A helical minibinder against RlpA

The starting design was a minibinder of 94 residues, modelled with its third and fourth helices lying against the probable endolytic peptidoglycan transglycosylase RlpA from Bacteroidota. All structures here were computed, not measured, and every effect described rests on how a structure prediction scored the interface.

Target sequence: MKNIFLMLFIAMLFACSPKVSQTGKASFYGDKFNGRKTASGVTFRNSKKIAAHKTLPFGTKVKVTNLANGKSTKVVIQDRGPHVAGRIIDLSKKSARKIGMIDQGIGNVKIEYKKQK

Starting binder: SKKKAKRVKKVAKAVKKAEKAVGGSKKDLQKALKELAKQIDKAVEEEDLAPYGKDLDFAVEMMKKLAKDPDASEQSLELQQELVKAAKQVIEAQ

Predicted complex (target, then binder):
Amino acid sequence: MKNIFLMLFIAMLFACSPKVSQTGKASFYGDKFNGRKTASGVTFRNSKKIAAHKTLPFGTKVKVTNLANGKSTKVVIQDRGPHVAGRIIDLSKKSARKIGMIDQGIGNVKIEYKKQK
Amino acid sequence: SKKKAKRVKKVAKAVKKAEKAVGGSKKDLQKALKELAKQIDKAVEEEDLAPYGKDLDFAVEMMKKLAKDPDASEQSLELQQELVKAAKQVIEAQ
Repeated sequence: MKNIFLMLFIAMLFACSPKVSQTGKASFYGDKFNGRKTASGVTFRNSKKIAAHKTLPFGTKVKVTNLANGKSTKVVIQDRGPHVAGRIIDLSKKSARKIGMIDQGIGNVKIEYKKQK
Repeated sequence: SKKKAKRVKKVAKAVKKAEKAVGGSKKDLQKALKELAKQIDKAVEEEDLAPYGKDLDFAVEMMKKLAKDPDASEQSLELQQELVKAAKQVIEAQ
């Protein structure tokens, strides 16, 4: 008799990519960076959902949640930084606006992404 | 370069003044933030804070906003502290 419960349990574990979360402070790019190349080589626009992270691979999709209001948005890592202690991500203004962070200037966030490799 | 070192020192001086103005009178705070934003803007434009200048661009925009806001004393103390903290950390990394 095959152990179908064990096989289904194992298959379920392999079908879900583990997610990683990180909390810290976020800020946003100023408009003087519009038109500049990011570390990935794309042209930065505050009108796009682009973000900076110190180490995540470029192209990583990240869900960012503003802990003060529970609003979230999805961004793509295309740049490096920030290098200031306690700050884990810099957002385009479009992304920061979607989570209600523009007037705060800096906010406490949770980021979530699929584990890389 | 000697020009880069002088510009970094000007930013550092403005950071100290802003740090003392945090939580103080609106007039003193707004004056200190206007000057700090000016010095950071100039240093970033000349790339004297590389590689960390990008880390402060949001701070310049928020400092300019606070410096012009008639209700700046109603801004959270946390924002003032974070703006000054970010500038201090960048200067200390130079």

The binder's third helix ran from the target's Y29, K32 and F33 past the loop bearing P82, H83 and V84, and on toward G105 and I106. The fourth helix reached the target's K25, V84, A85 and I106. Each step tested a mutation in the parent, the best design up to that point.

The first step was F58→L, in the third helix, where the phenylalanine rested against the target's S27, F28, R87, G105 and I106. The mutation was predicted to be deleterious, and the variant could not be placed on the target with confidence. Leucine is hydrophobic but smaller and branched, and it probably could not cover this patch as a flat ring did.

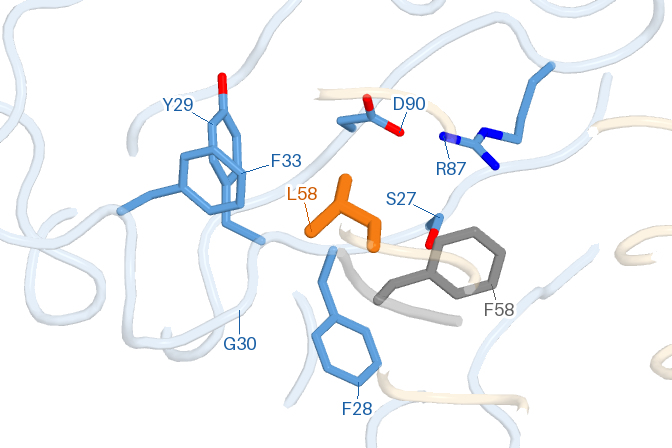
F58→L near the target's S27, F28 and R87, with the old side chain gray, the new one orange and target residues blue. These views use one predicted model apiece and draw its polar contacts as dashes; some don't hold up in repeat predictions, and the text doesn't count them.

A86→R replaced an alanine in the fourth helix that only grazed the target's V84 and R87. Predicted binding was weaker, and no reliable arrangement of the complex emerged. A long, positively charged side chain beside the target's R87 may have brought both crowding and repulsion.

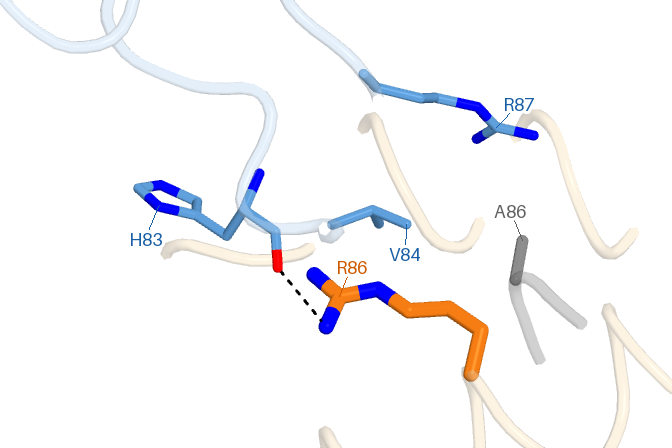
A86→R beside the target's H83, V84 and R87.

G53→E changed a glycine at the start of the third helix that had no consistent contact with the target. The variant was far superior by the score and became the parent. The glutamate formed salt bridges with the target's K32 and R36 and lay against F33. Elsewhere, the binder's P51, L79 and A86 settled against the target's H83, I106 and V84, respectively, while a few contacts lapsed, including the salt bridge from the binder's D41 to K32. The gain plausibly came from placing an acid within reach of a basic patch, perhaps helped by glutamate's greater preference for helices.

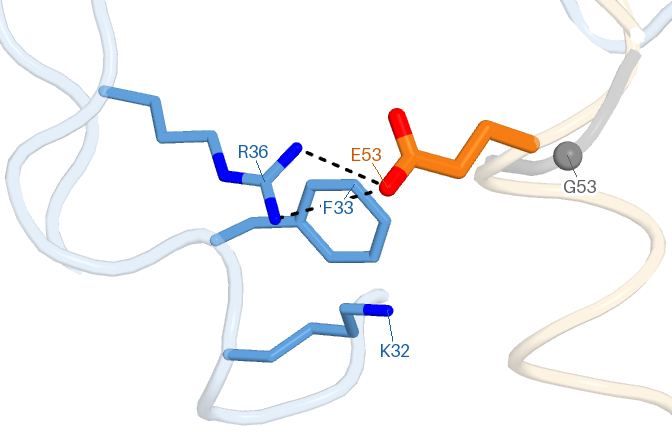
G53→E with the target's K32, F33 and R36.

P51→T altered the loop leading into the third helix, where the proline now leaned on the target's H83. It was predicted to be strongly deleterious. Threonine made no lasting contact, the neighboring Y52 came away from H83, and the binder's Q89 lost its hold on the target's H83 and V84. Proline restricts the backbone, so it may have been positioning its neighbors as well as touching the histidine.

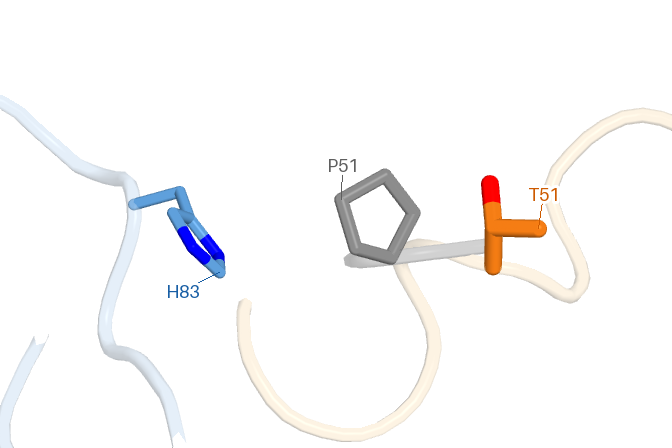
P51→T next to the target's H83.

With F58→R, the ring that lay among the target's S27, F28, R87, G105 and I106 gave way to a charged side chain. Predicted binding was much weaker, and the model found no dependable placement for the binder. Arginine would bring a positive charge near the target's R87 and remove the aromatic surface, either of which could account for the result.

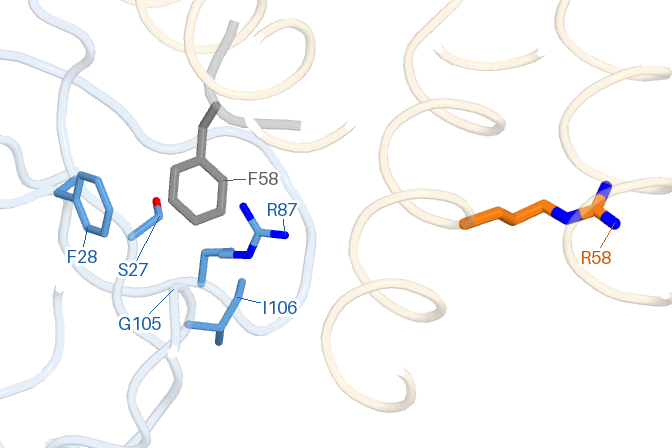
F58→R, with the variant laid onto the parent's pose, among the target's S27, F28, R87, G105 and I106.

E78→K reversed the charge of a fourth-helix residue that formed a salt bridge with the target's K25. The change was predicted to be neutral, and the parent was kept. The lysine found no regular partner, while the binder's E61 paired with the target's K93. Either the original bridge contributed little, as is common for ion pairs exposed to water, or the new one compensated.

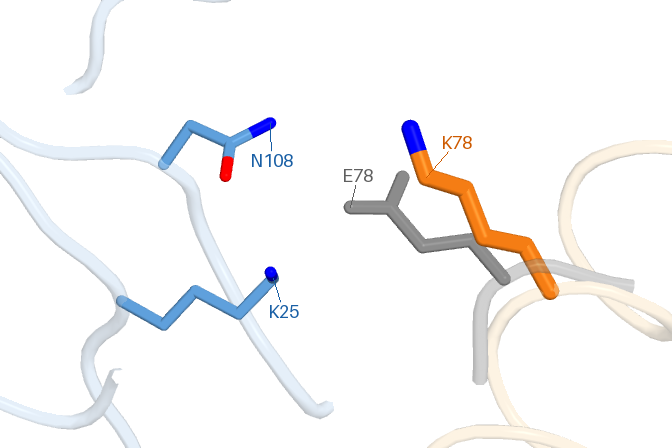
E78→K near the target's K25 and N108.

P51→A put a small side chain in place of the loop proline that touched the target's H83. By the score, this variant was far inferior. Alanine did not keep the contact, and the binder's Y52 again left H83; the binder's K54 also switched its salt bridge from the target's D90 to D79. That threonine and alanine had such similar effects suggested that the loop depended on the shape and rigidity of proline.

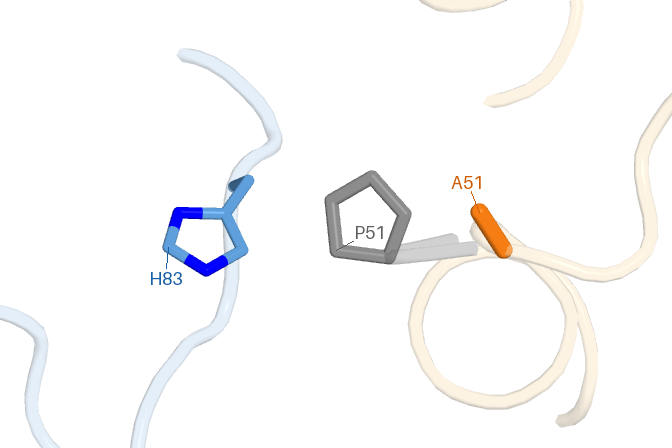
P51→A next to the target's H83.

D55→W replaced a third-helix aspartate that sat against the target's P82 and V84 and hydrogen-bonded to the backbone of H83, close to the like charge of the target's D90. The mutation was predicted to be highly deleterious, leaving the position of the binder uncertain. Tryptophan was probably too bulky for the site, and it could not reproduce the polar interactions of a carboxylate.

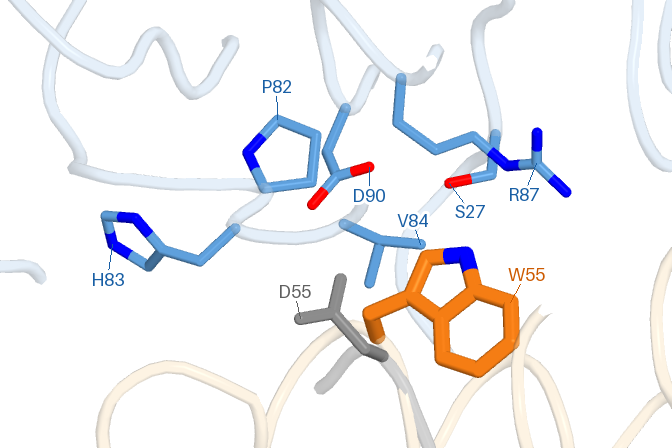
D55→W among the target's S27, P82, H83, V84, R87 and D90.

D55→I exchanged the same aspartate, with its hydrogen bond to the target's H83 backbone, for a compact hydrophobic residue. Predicted binding was again much weaker, with no trustworthy model of the complex. Isoleucine is considerably smaller than tryptophan, so bulk alone seemed an unlikely explanation; both lacked the charge and hydrogen-bonding oxygens of aspartate.

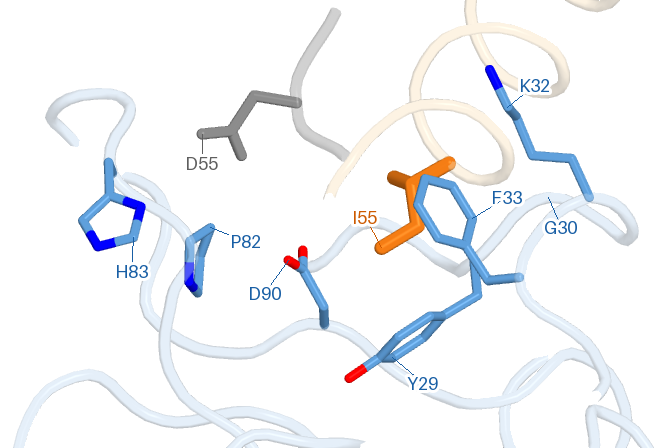
D55→I, with the variant laid onto the parent's pose, near the target's F33, P82, H83 and D90.

D57→S shortened a third-helix residue that lay against the target's K32 and F33. The score was essentially unchanged, and the mutation was not carried forward. Serine still touched F33, and the binder's E61 and K65 formed salt bridges with the target's K93 and D103. A small polar residue apparently sufficed here, although those new pairs may have masked a loss.

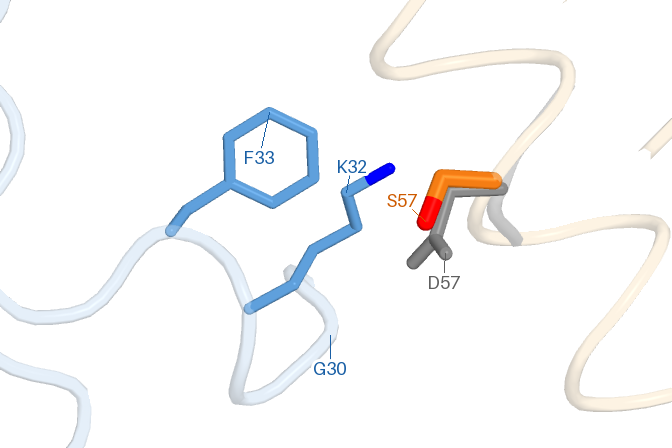
D57→S beside the target's G30, K32 and F33.

A86→D changed the fourth-helix alanine, which in this parent rested on the target's V84. It was predicted to be beneficial and joined G53→E in a new parent. The aspartate kept the V84 contact and added a salt bridge to the target's R87, while the binder's S73 gained a hydrogen bond to the backbone of the target's Q104. Together with the earlier arginine variant, this pointed to charge complementarity with R87 as the likely reason.

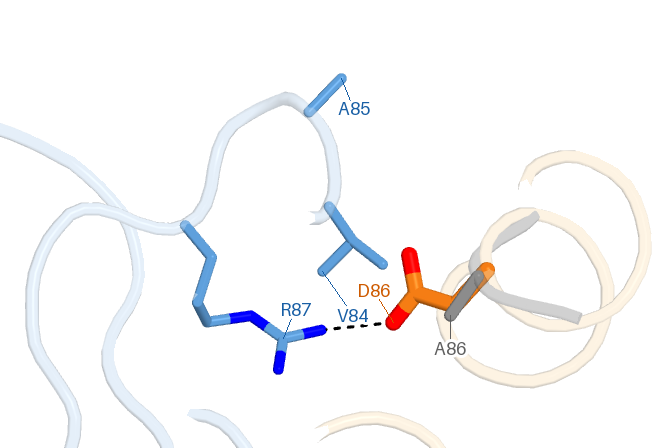
A86→D with the target's V84, A85 and R87.

E82→Y introduced an aromatic ring in the fourth helix, where the glutamate lay along the target's K25 and I106. The variant was markedly inferior by the score. Tyrosine touched the same residues, but farther along the helix the binder's K85 and Q89 lost their hydrogen bonds to the backbone of the target's A85 and H83, respectively. The ring may have nudged the helix out of place, and the loss of negative charge near K25 may also have mattered.

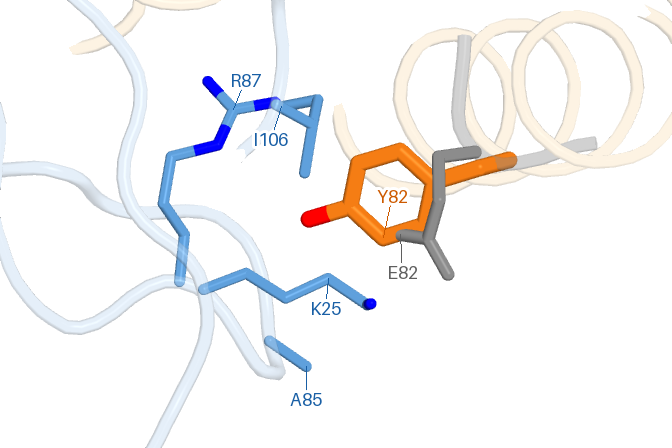
E82→Y near the target's K25, A85, R87 and I106.

F58→Y added a hydroxyl to the ring that contacted the target's S27, F28, G105 and I106. Predicted binding was weaker. Tyrosine stayed against S27, F28 and I106 and hydrogen-bonded to the G105 backbone, but the binder's E53 left the target's F33, and the bond from the binder's Q89 to the H83 backbone disappeared. Making room for the hydroxyl may have shifted the binder, implying a site closely matched to phenylalanine.

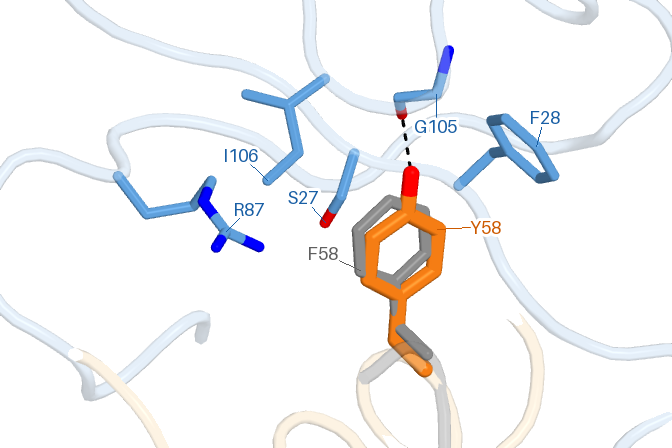
F58→Y among the target's S27, F28, R87, G105 and I106.

Y52→L replaced the loop tyrosine that lay on the target's H83. A strongly deleterious effect was predicted. Leucine still reached the histidine, yet the binder's S73, K85 and Q89 lost hydrogen bonds to the target's backbone at Q104, A85 and H83. A broad aromatic ring perhaps seated the binder against the histidine in a way that an aliphatic side chain could not.

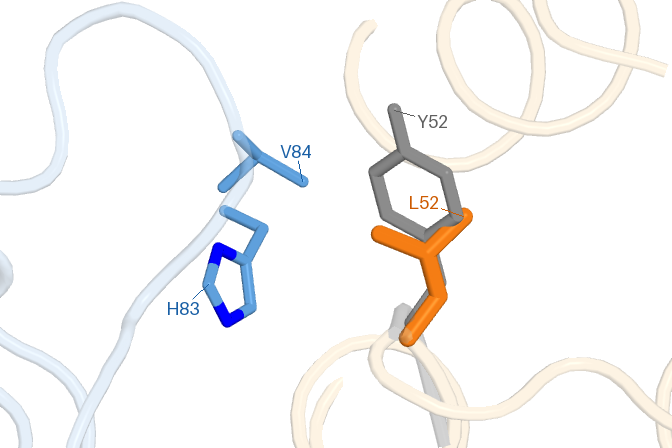
Y52→L beside the target's H83 and V84.

D55→N turned the aspartate that met the target's P82, H83 and V84, close to D90, into an amide of nearly the same shape. The score ranked the variant far inferior. Asparagine kept the local contacts and even hydrogen-bonded to D90, although the same backbone bonds from the binder's S73, K85 and Q89 were lost. The local contacts did not explain so large a decline. All the replacements tried here removed the negative charge, which may have been valuable near the target's R87, its salt-bridge partner in the starting design.

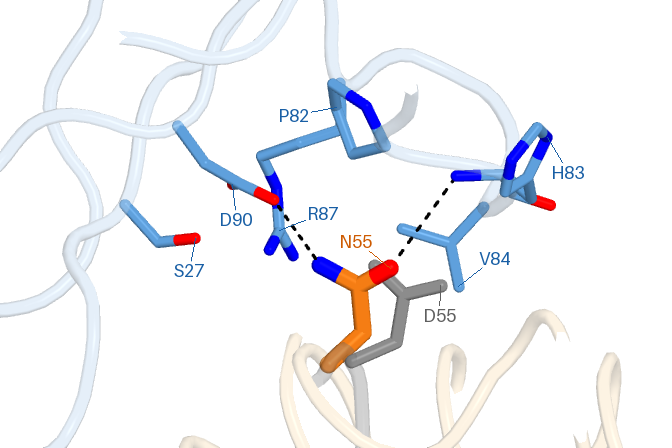
D55→N among the target's S27, P82, H83, V84, R87 and D90.

E74→Q removed the charge from a residue in the loop before the fourth helix that only brushed the target's D103. Predicted binding was weaker. Glutamine had no persistent contact, and the binder's S73 and K85 lost their hydrogen bonds to the target's backbone, while its E78 lost the bridge to K25. Direct contacts at the mutated position offered no explanation; an indirect effect on the loop was possible.

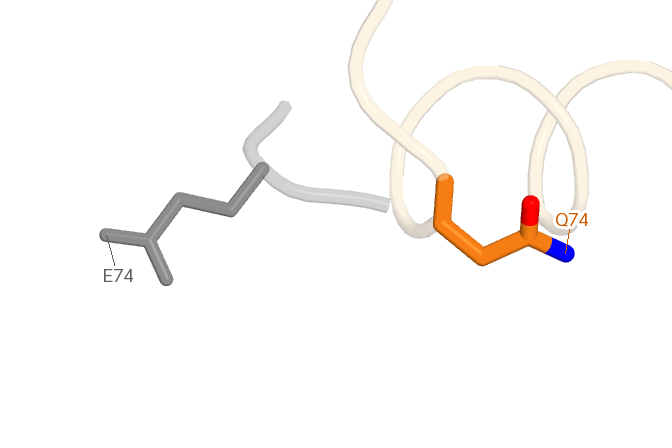
E74→Q, with the parent laid onto the new pose and no target residue close enough to be drawn.

K54→N shortened a third-helix lysine that lay against the target's Y29 and F33, hydrogen-bonded to the R80 backbone and formed a salt bridge with D90. The mutation was predicted to be neutral, so the parent stood. Asparagine kept only the contacts with Y29 and F33. The polar bonds of the lysine may have done little more than repay the cost of taking its charge out of water.

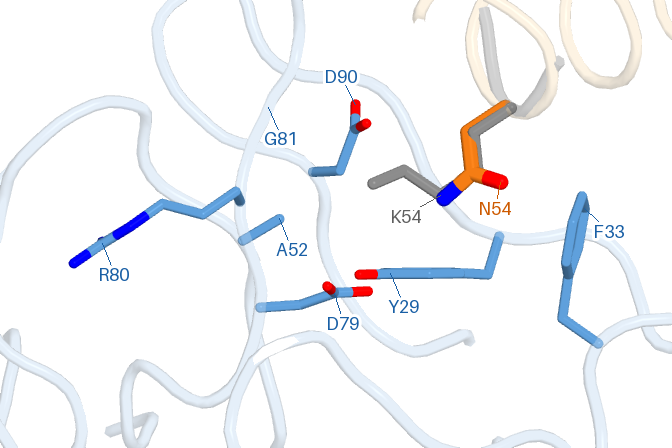
K54→N with the target's Y29, F33, D79, R80 and D90.

D57→W placed a large ring where the aspartate touched the target's K32 and F33 and, in this parent, formed a salt bridge with K32. Predicted binding was much weaker. Tryptophan spread across the target's Y29, G30, K32 and F33, and the binder's D41 and V44 also engaged this area. On the far side, the binder's E78 and E82 lost the target's K25, and its S73 lost Q104. Since serine had been tolerated in the previous parent, bulk that tilted the binder seemed a likelier cause than the missing charge.

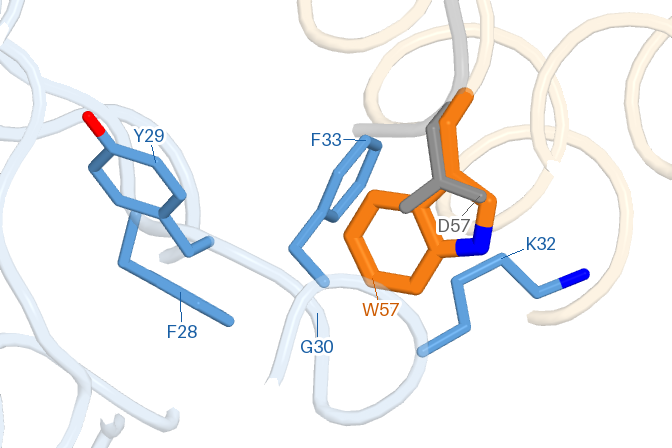
D57→W beside the target's F28, Y29, G30, K32 and F33.

The best design overall carried G53→E/A86→D. It was far superior to the starting design by the score, and its interface was predicted with confidence.

Final binder: SKKKAKRVKKVAKAVKKAEKAVGGSKKDLQKALKELAKQIDKAVEEEDLAPYEKDLDFAVEMMKKLAKDPDASEQSLELQQELVKDAKQVIEAQ

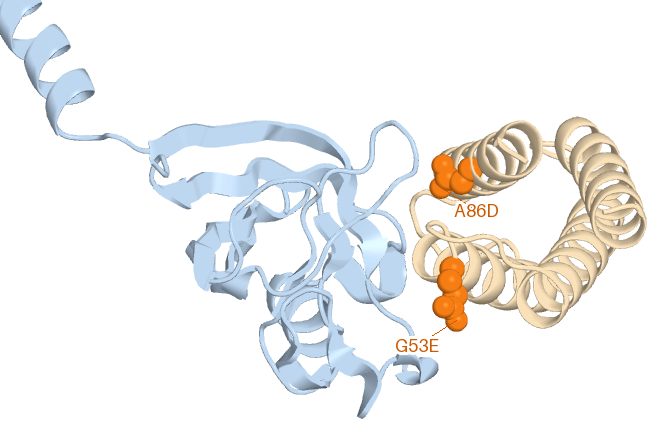
The whole final complex, with the target pale blue, the binder pale orange and the side chains that differ from the start as orange spheres.

Against RlpA, the predictions favored acids placed beside the target's basic residues: glutamate at binder position 53, facing K32 and R36, and aspartate at 86, facing R87. They also favored a closely fitted core, with the binder's P51 and Y52 on the target's H83, its D55 bonded to the backbone of that histidine, and its F58 against the target's S27, F28, G105 and I106. Glutamate was preferred to the alternative tried at both 74 and 82. Binder positions 54, 57 and 78 were more forgiving, accepting asparagine, serine and lysine, respectively.

The models disfavored arginine near the target's R87, large rings at binder positions 55, 57 and 82, and even conservative changes at 55 and 58. Extra local contacts were no guarantee of stronger predicted binding, which often declined when the binder lost its hydrogen bonds to the target's backbone at H83, A85 or Q104.